Side-chain swaps in a nanobody against an archaeal KH domain protein

The target is a K Homology (KH) domain-containing protein from Candidatus Pacearchaeota archaeon.

Target sequence: MQEIYIENIRKVLQNKKELEKKLDIKITNRGKNLFVEGEADNEFTAMQVMEAINCNFSVQRALSLNEDNIILQKINIKDITKRNDLERVRARIIGTQGKTLKTLNNLTECSISINNNRVGIIGPAQEIEDAVDALTSIINGSKQSNIYSRLEKRRKYKKENSPGTDLEDDLSL

Starting nanobody, numbered sequentially rather than by an antibody scheme: EVQLVESGGGLVQAGGSLRLSCVASGIGANLNFMAWYRQPPGNERDWVATIFLSGTNYADSVKGRFTVSRDNAKNTLYLQMNSLEPEDTATYYCWDILQQIWGQGTLVTVSS

In silico complex, binder last:
Amino acid sequence: MQEIYIENIRKVLQNKKELEKKLDIKITNRGKNLFVEGEADNEFTAMQVMEAINCNFSVQRALSLNEDNIILQKINIKDITKRNDLERVRARIIGTQGKTLKTLNNLTECSISINNNRVGIIGPAQEIEDAVDALTSIINGSKQSNIYSRLEKRRKYKKENSPGTDLEDDLSL
Amino acid sequence: EVQLVESGGGLVQAGGSLRLSCVASGIGANLNFMAWYRQPPGNERDWVATIFLSGTNYADSVKGRFTVSRDNAKNTLYLQMNSLEPEDTATYYCWDILQQIWGQGTLVTVSS
């Protein structure tokens, strides 16, 4: 049995049956302390899902962690910069009406969410580094156009240098 | 599991220089997103510098005096500290931002 504090416990409880079914676990709670019980591998995955919910991901996005090769990466803004204007830094990551987050999600093929100073990134393990690089560059004050250009170039490079590109099922690779 | 080991600390006179090293080892170890912190005696741990894939960032108190770099072939992070002042006296730690792992620290003492 594993225990975790959930800031938005209501989101978990409103989706309890789906979480229990898809993760093959039992969920109980005492206040905001959530208890997860099941087989050890299922408990491990469920704890990753709950940590993603604590990063303000939706339950559906968090449940993608049950898929192979999909991981959760967390970073803390305070590890990147000690600027007194942390609110301004968070606003840069989100962007006007969430546009920066939407653009990053598209270019990195990852989902990015922010809770306070914690940034969560869900995506394929091989895509996480590009997402972290983009986020750390934004936090450090780099121009967004430069960041997007770099991500677009890496995206094109990966497609051009991928054997059996996106139109073929090449099992030899 | 990743392990970080700092070295290169010691006693130095004000105005002097030191080069700290942080060796990363273990499966999955890399230096792509690393930071230096320091803890002055009796105080909280303070951020010093961060190195990313595409840049660096420094605390205002060390800009122009400290330089962070890495040697990926040796899995080693460096902190070059020049024009040292007594206020730089601290235990220096490296931090793996993605793995969220601290090294053991190395003590730097700057005498006046």

All structures and effects described here are computed predictions, and none has been measured.

The first variant is F33H, in the binder's CDR1, where F33 packs against target residues E129, V132, D133 and T136. The swap is predicted to weaken binding greatly. The variant has no reliable docked arrangement, perhaps because the smaller, more polar histidine ring covers this stretch of helix poorly.

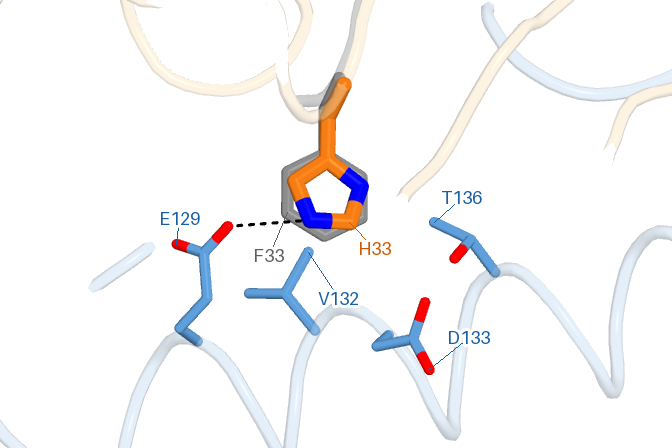
F33H beside target E129, V132, D133 and T136, with the old side chain gray, the new one orange and the target's residues blue. Throughout, dashed lines are the polar contacts of just the one model drawn; the discussion ignores those that don't recur across predictions.

In CDR3, I97F replaces an isoleucine that rests against target D79. Compared with the parent sequence, it is predicted to reduce affinity sharply. The complex can no longer be modelled with confidence, and a rigid ring may not fit the space that suits isoleucine.

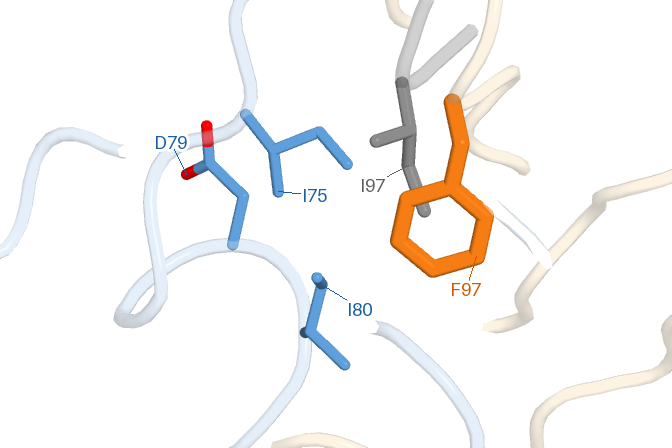
I97F with target I75, D79 and I80.

Next door, the binder's L98 packs on target Q73 and V132 and hydrogen bonds to Q73 through its backbone. With L98D, predicted binding deteriorates badly. No dependable binding mode emerges, probably because burying a carboxylate against valine costs hydration and offers little in return.

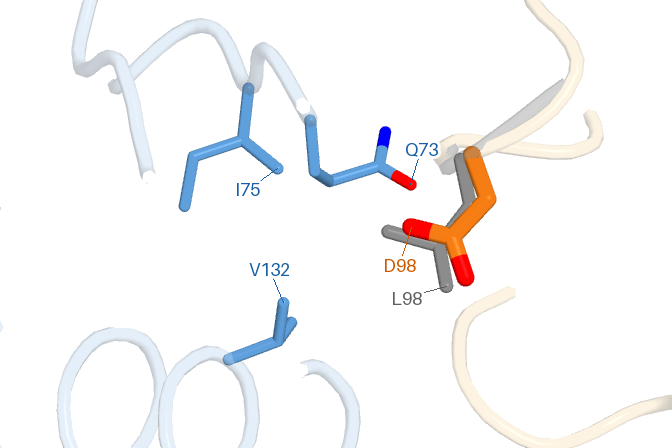
L98D, overlaid on the parent's pose, with target Q73, I75 and V132.

F33N returns to the CDR1 ring lying across target E129, V132, D133 and T136. Introduced into this binder, it is a major setback for predicted binding. The docking becomes uncertain, as with histidine, suggesting that a small polar group cannot replace the broad nonpolar face.

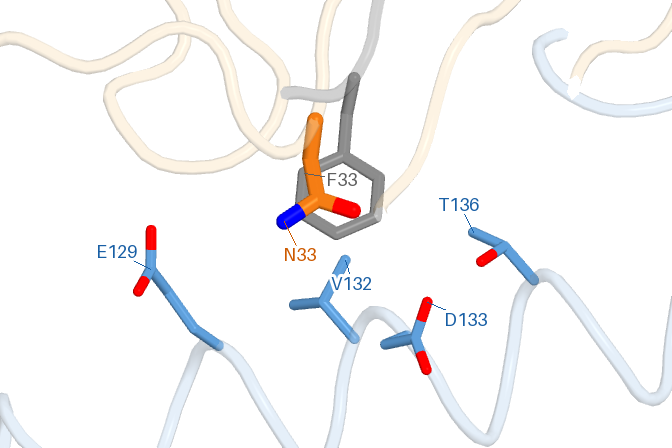
F33N with target E129, V132, D133 and T136.

In CDR2, L53Y changes a leucine that leans on target D133. The modelled effect is to weaken binding, though less severely than the preceding swaps. The variant's placement is uncertain, and the one known contact does not explain why.

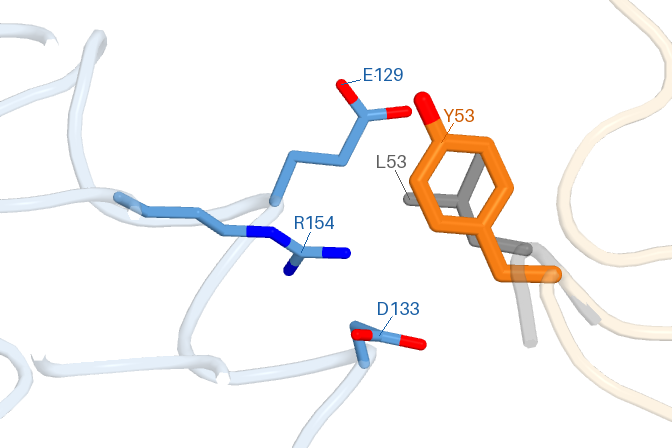
L53Y with target E129, D133 and R154.

F52K, also in CDR2, removes a ring that touches target I80, T136 and N140. It is predicted to lower affinity far below the parent's. No convincing complex forms, likely because a thin, charged chain is a poor substitute for an aromatic surface among these uncharged residues.

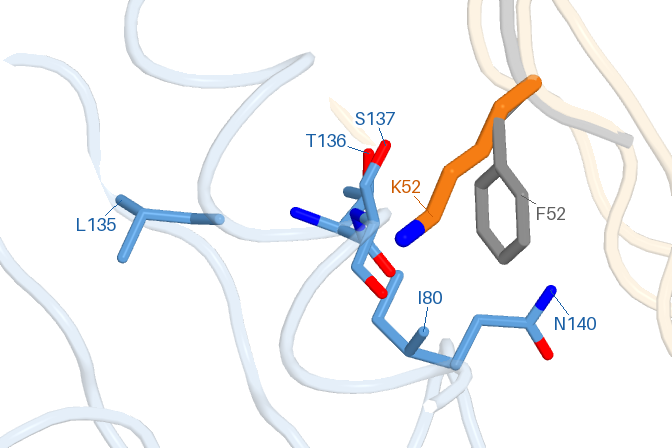
F52K, overlaid on the parent's pose, with target I80, L135, T136, S137 and N140.

L98S puts a small, neutral residue where leucine meets target Q73 and V132. Computed binding falls steeply, and the binder's position is again unresolved. Serine can still offer a backbone hydrogen bond and has no charge, so lost nonpolar packing is the likely problem it shares with aspartate.

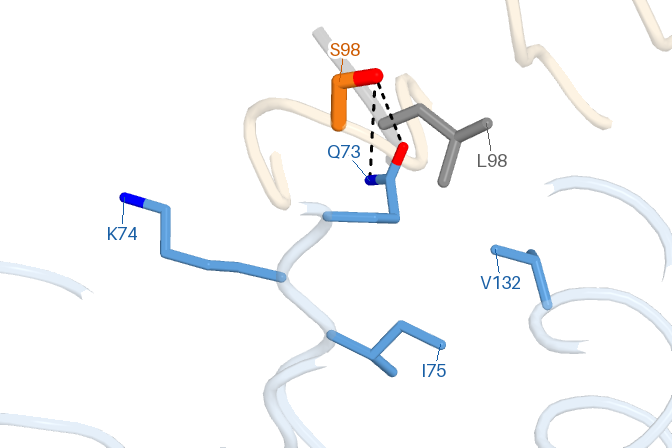
L98S with target Q73, K74, I75 and V132.

F33R brings a positive charge to the position that contacts target V132, T136 and the acidic E129 and D133. For predicted binding, this is a large setback, with no trustworthy pose. Nearby acids do not guarantee a useful salt bridge: like histidine and asparagine, arginine seems unable to replace phenylalanine's nonpolar packing.

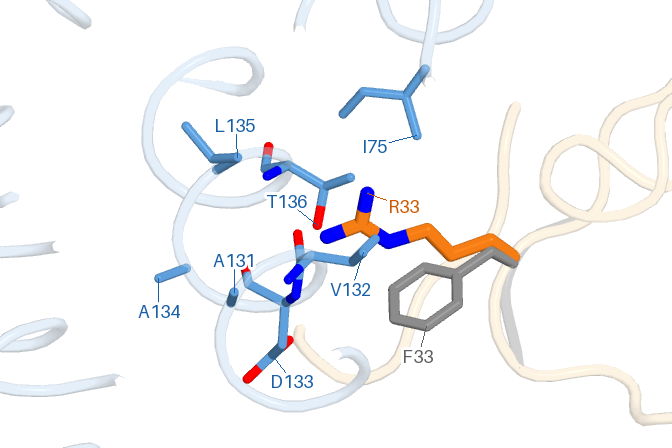
F33R, overlaid on the parent's pose, with target residues including I75, V132, D133 and T136.

L98Y exchanges the leucine on target Q73 and V132 for a phenolic ring. It is expected to weaken binding, though less than aspartate or serine. The docking remains doubtful. Tyrosine supplies nonpolar surface, but its hydroxyl may be hard to accommodate here.

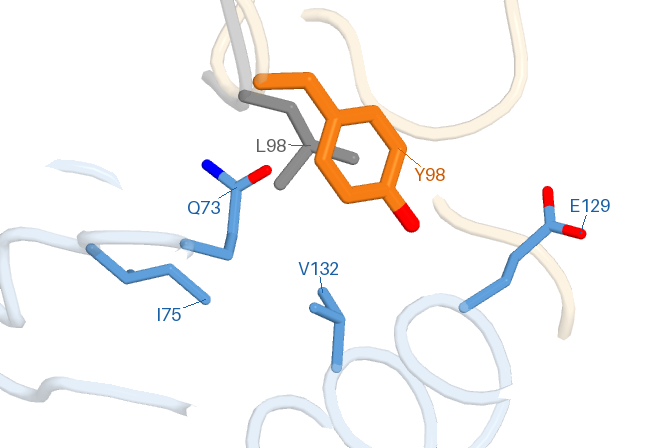
L98Y with target Q73, I75, E129 and V132.

S54P alters a CDR2 serine that hydrogen bonds to target D133 and S137. Relative to the parent sequence, predicted affinity is greatly reduced, and no pose is well supported. Proline has neither a hydroxyl nor a backbone NH to donate hydrogen bonds, and it may also distort the loop.

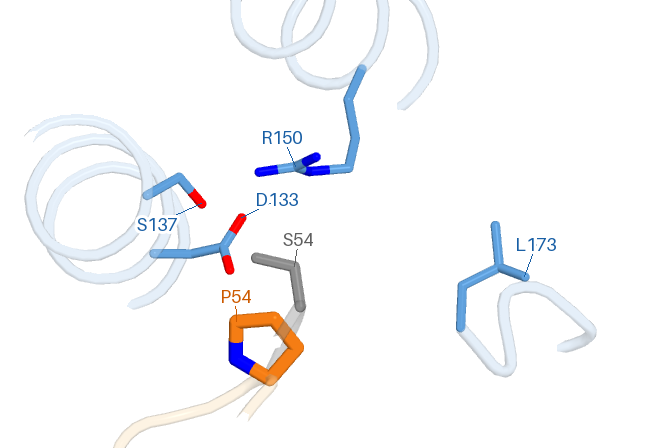
S54P with target D133, S137, R150 and L173.

T56S removes a methyl group from a CDR2 residue that makes no lasting contact with the target. Predicted binding improves, and this variant becomes the parent sequence. S56 makes no steady contact either, so the contacts do not explain the gain; an effect on loop shape is one possibility.

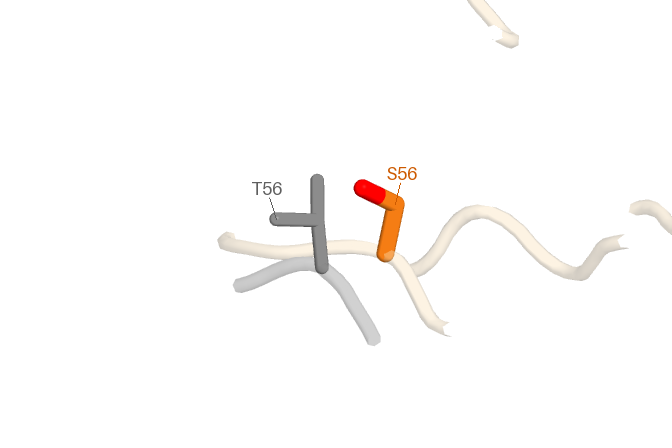
T56S, with no target residue near enough to be drawn.

F52W enlarges the ring that, in the starting design, sits on target I80, T136 and N140. In the model it is a large improvement for binding, and it is carried forward alongside S56. W52 packs on target D133, T136, S137 and N140 and hydrogen bonds to S137. The indole probably suits this helix because it combines a wide face with an NH donor.

The neighbours adjust too. The binder's W47 gains packing on target I80 and T81, and its S54 adds a backbone hydrogen bond to D133. Meanwhile, binder F33 loses contact with target T136, and binder N57 loses its hydrogen bond to the target's I80 backbone.

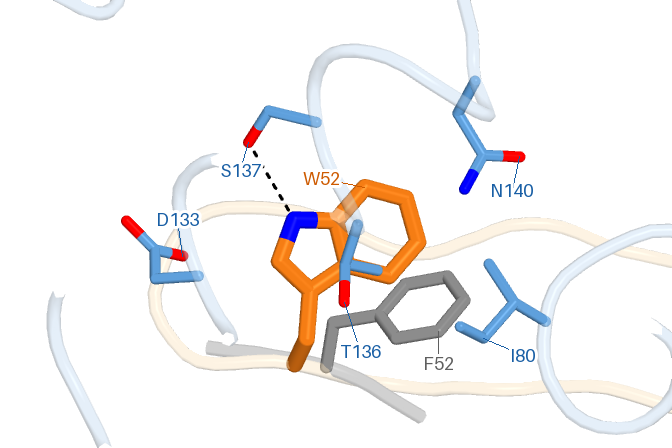
F52W with target I80, D133, T136, S137 and N140.

N57D changes a CDR2 amide that both packs on and hydrogen bonds to target N140. The predicted result is much weaker binding. D57 keeps the packing but loses the hydrogen bond. The shape is nearly the same, so the likely cause is trading a donor for a negative charge.

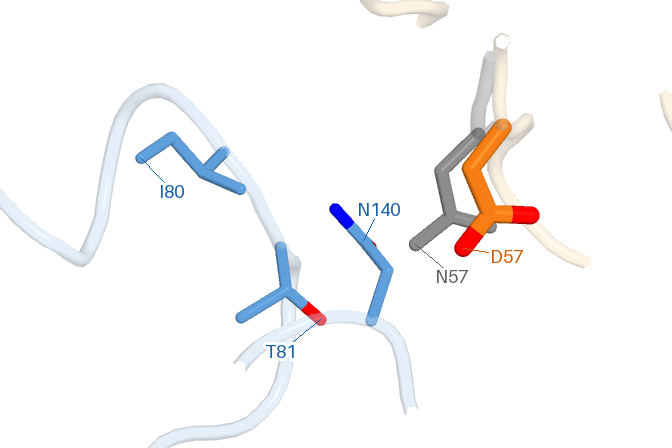
N57D with target I80, T81 and N140.

L98F places a plain aromatic ring where leucine contacts target Q73 and V132. It is predicted to enhance affinity over the parent sequence and joins S56 and W52 in the new parent. F98 keeps the backbone hydrogen bond and both packing partners while reaching target I75, I128 and E129, although binder W47 loses contact with target I80. The site appears to reward nonpolar bulk. The contrast with tyrosine points to the hydroxyl as a liability, though that swap was made in an earlier parent.

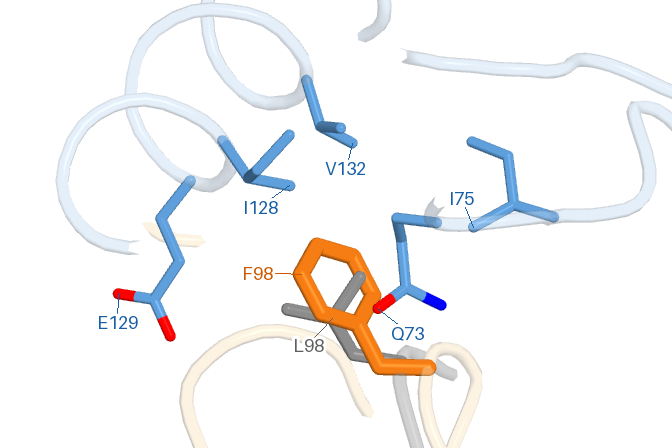
L98F with target Q73, I75, I128, E129 and V132.

S54F replaces the serine whose side chain bonds to target D133 and S137 and whose backbone now also bonds to D133. Modelled binding deteriorates sharply. F54 keeps the backbone bond and packs on target D133 and R150, but both side-chain hydrogen bonds are gone. Added packing apparently cannot pay for them.

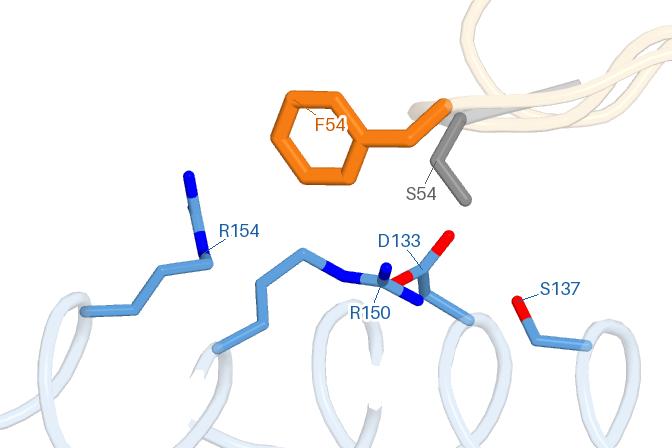
S54F with target D133, S137, R150 and R154.

Q100M changes a CDR3 glutamine that only grazes target K74, I75 and N76. The swap is a major setback for predicted binding. M100 brushes only K74, and over in CDR1 the binder's N30 loses a hydrogen bond to target E129. Such light local contacts hardly explain so large an effect, which may involve a shift in how the binder sits.

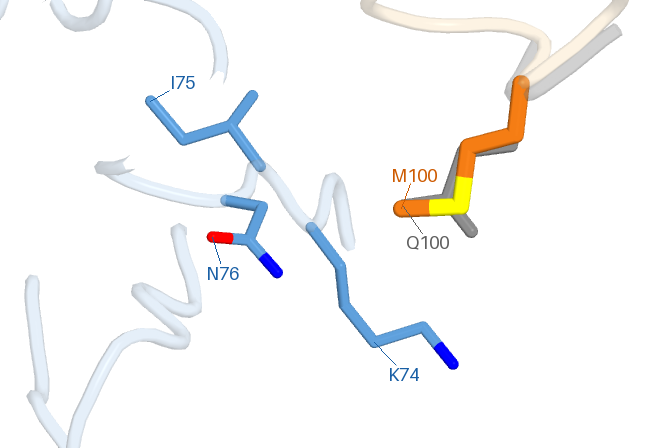
Q100M with target K74, I75 and N76.

S54N offers a larger polar group in place of the hydroxyl linking target D133 and S137. It is predicted to weaken binding greatly. N54 keeps both backbone and side-chain bonds to D133 and packs on D133 and target R150, but the S137 bond disappears, as does binder N32's packing on target E129. Taken with proline and phenylalanine, this suggests that the position needs a small group able to bond to both partners.

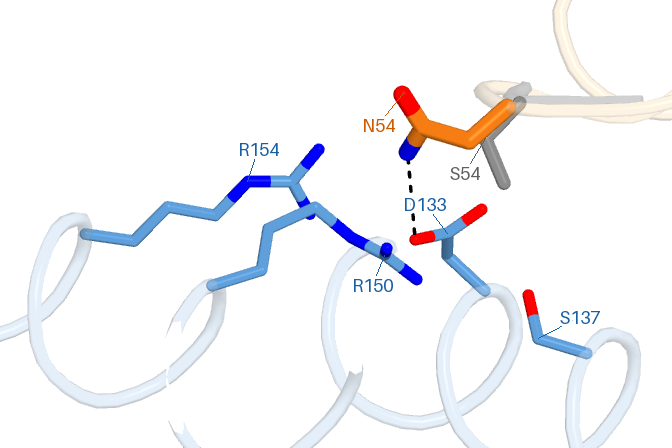
S54N with target D133, S137, R150 and R154.

The best design overall is T56S/F52W/L98F, with a confidently modelled interface and far better predicted binding than the start.

Its sequence is: EVQLVESGGGLVQAGGSLRLSCVASGIGANLNFMAWYRQPPGNERDWVATIWLSGSNYADSVKGRFTVSRDNAKNTLYLQMNSLEPEDTATYYCWDIFQQIWGQGTLVTVSS

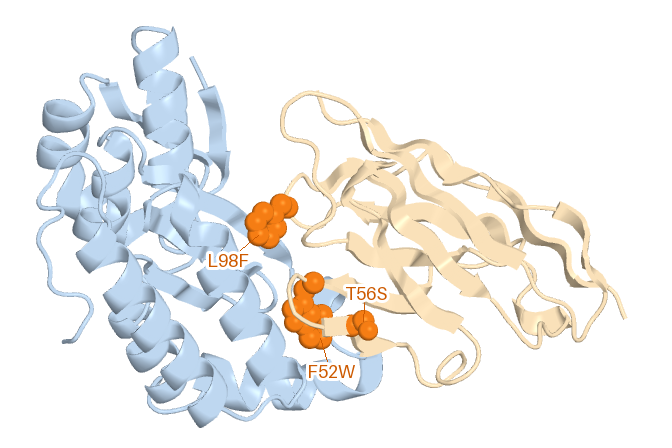
The final complex, with the target pale blue, the binder pale orange and the side chains that differ from the start as orange spheres.

Against this target, the predictions favor aromatic side chains along the helical face running from I128 to N140. They prefer phenylalanine at binder position 33, over target V132; tryptophan at 52, spanning target D133 to N140; and phenylalanine at 98, reaching target I75, I128 and V132. Around these rings they favor precise polar partners, with binder S54 bonding to target D133 and S137, and binder N57 to target N140. They also favor keeping the binder's L53, I97 and Q100 and using serine at 56, for less certain reasons.

Other modelled contacts were never varied, so their importance is unknown. Binder N30 and N32 hydrogen bond to target E129, and binder Y37, T50 and W95 to target D79. Target K82 packs against binder W47 and forms a salt bridge with binder D60, although the like-charged binder K63 lies close by.

The predictions disfavor small polar or charged replacements for the binder's rings, even beside target acids. They also argue against tyrosine at 53 or 98, phenylalanine at 97, aspartate at 57, methionine at 100, and proline or extra bulk at 54. Larger side chains are favored where they extend packing while the nearby hydrogen bonds largely survive.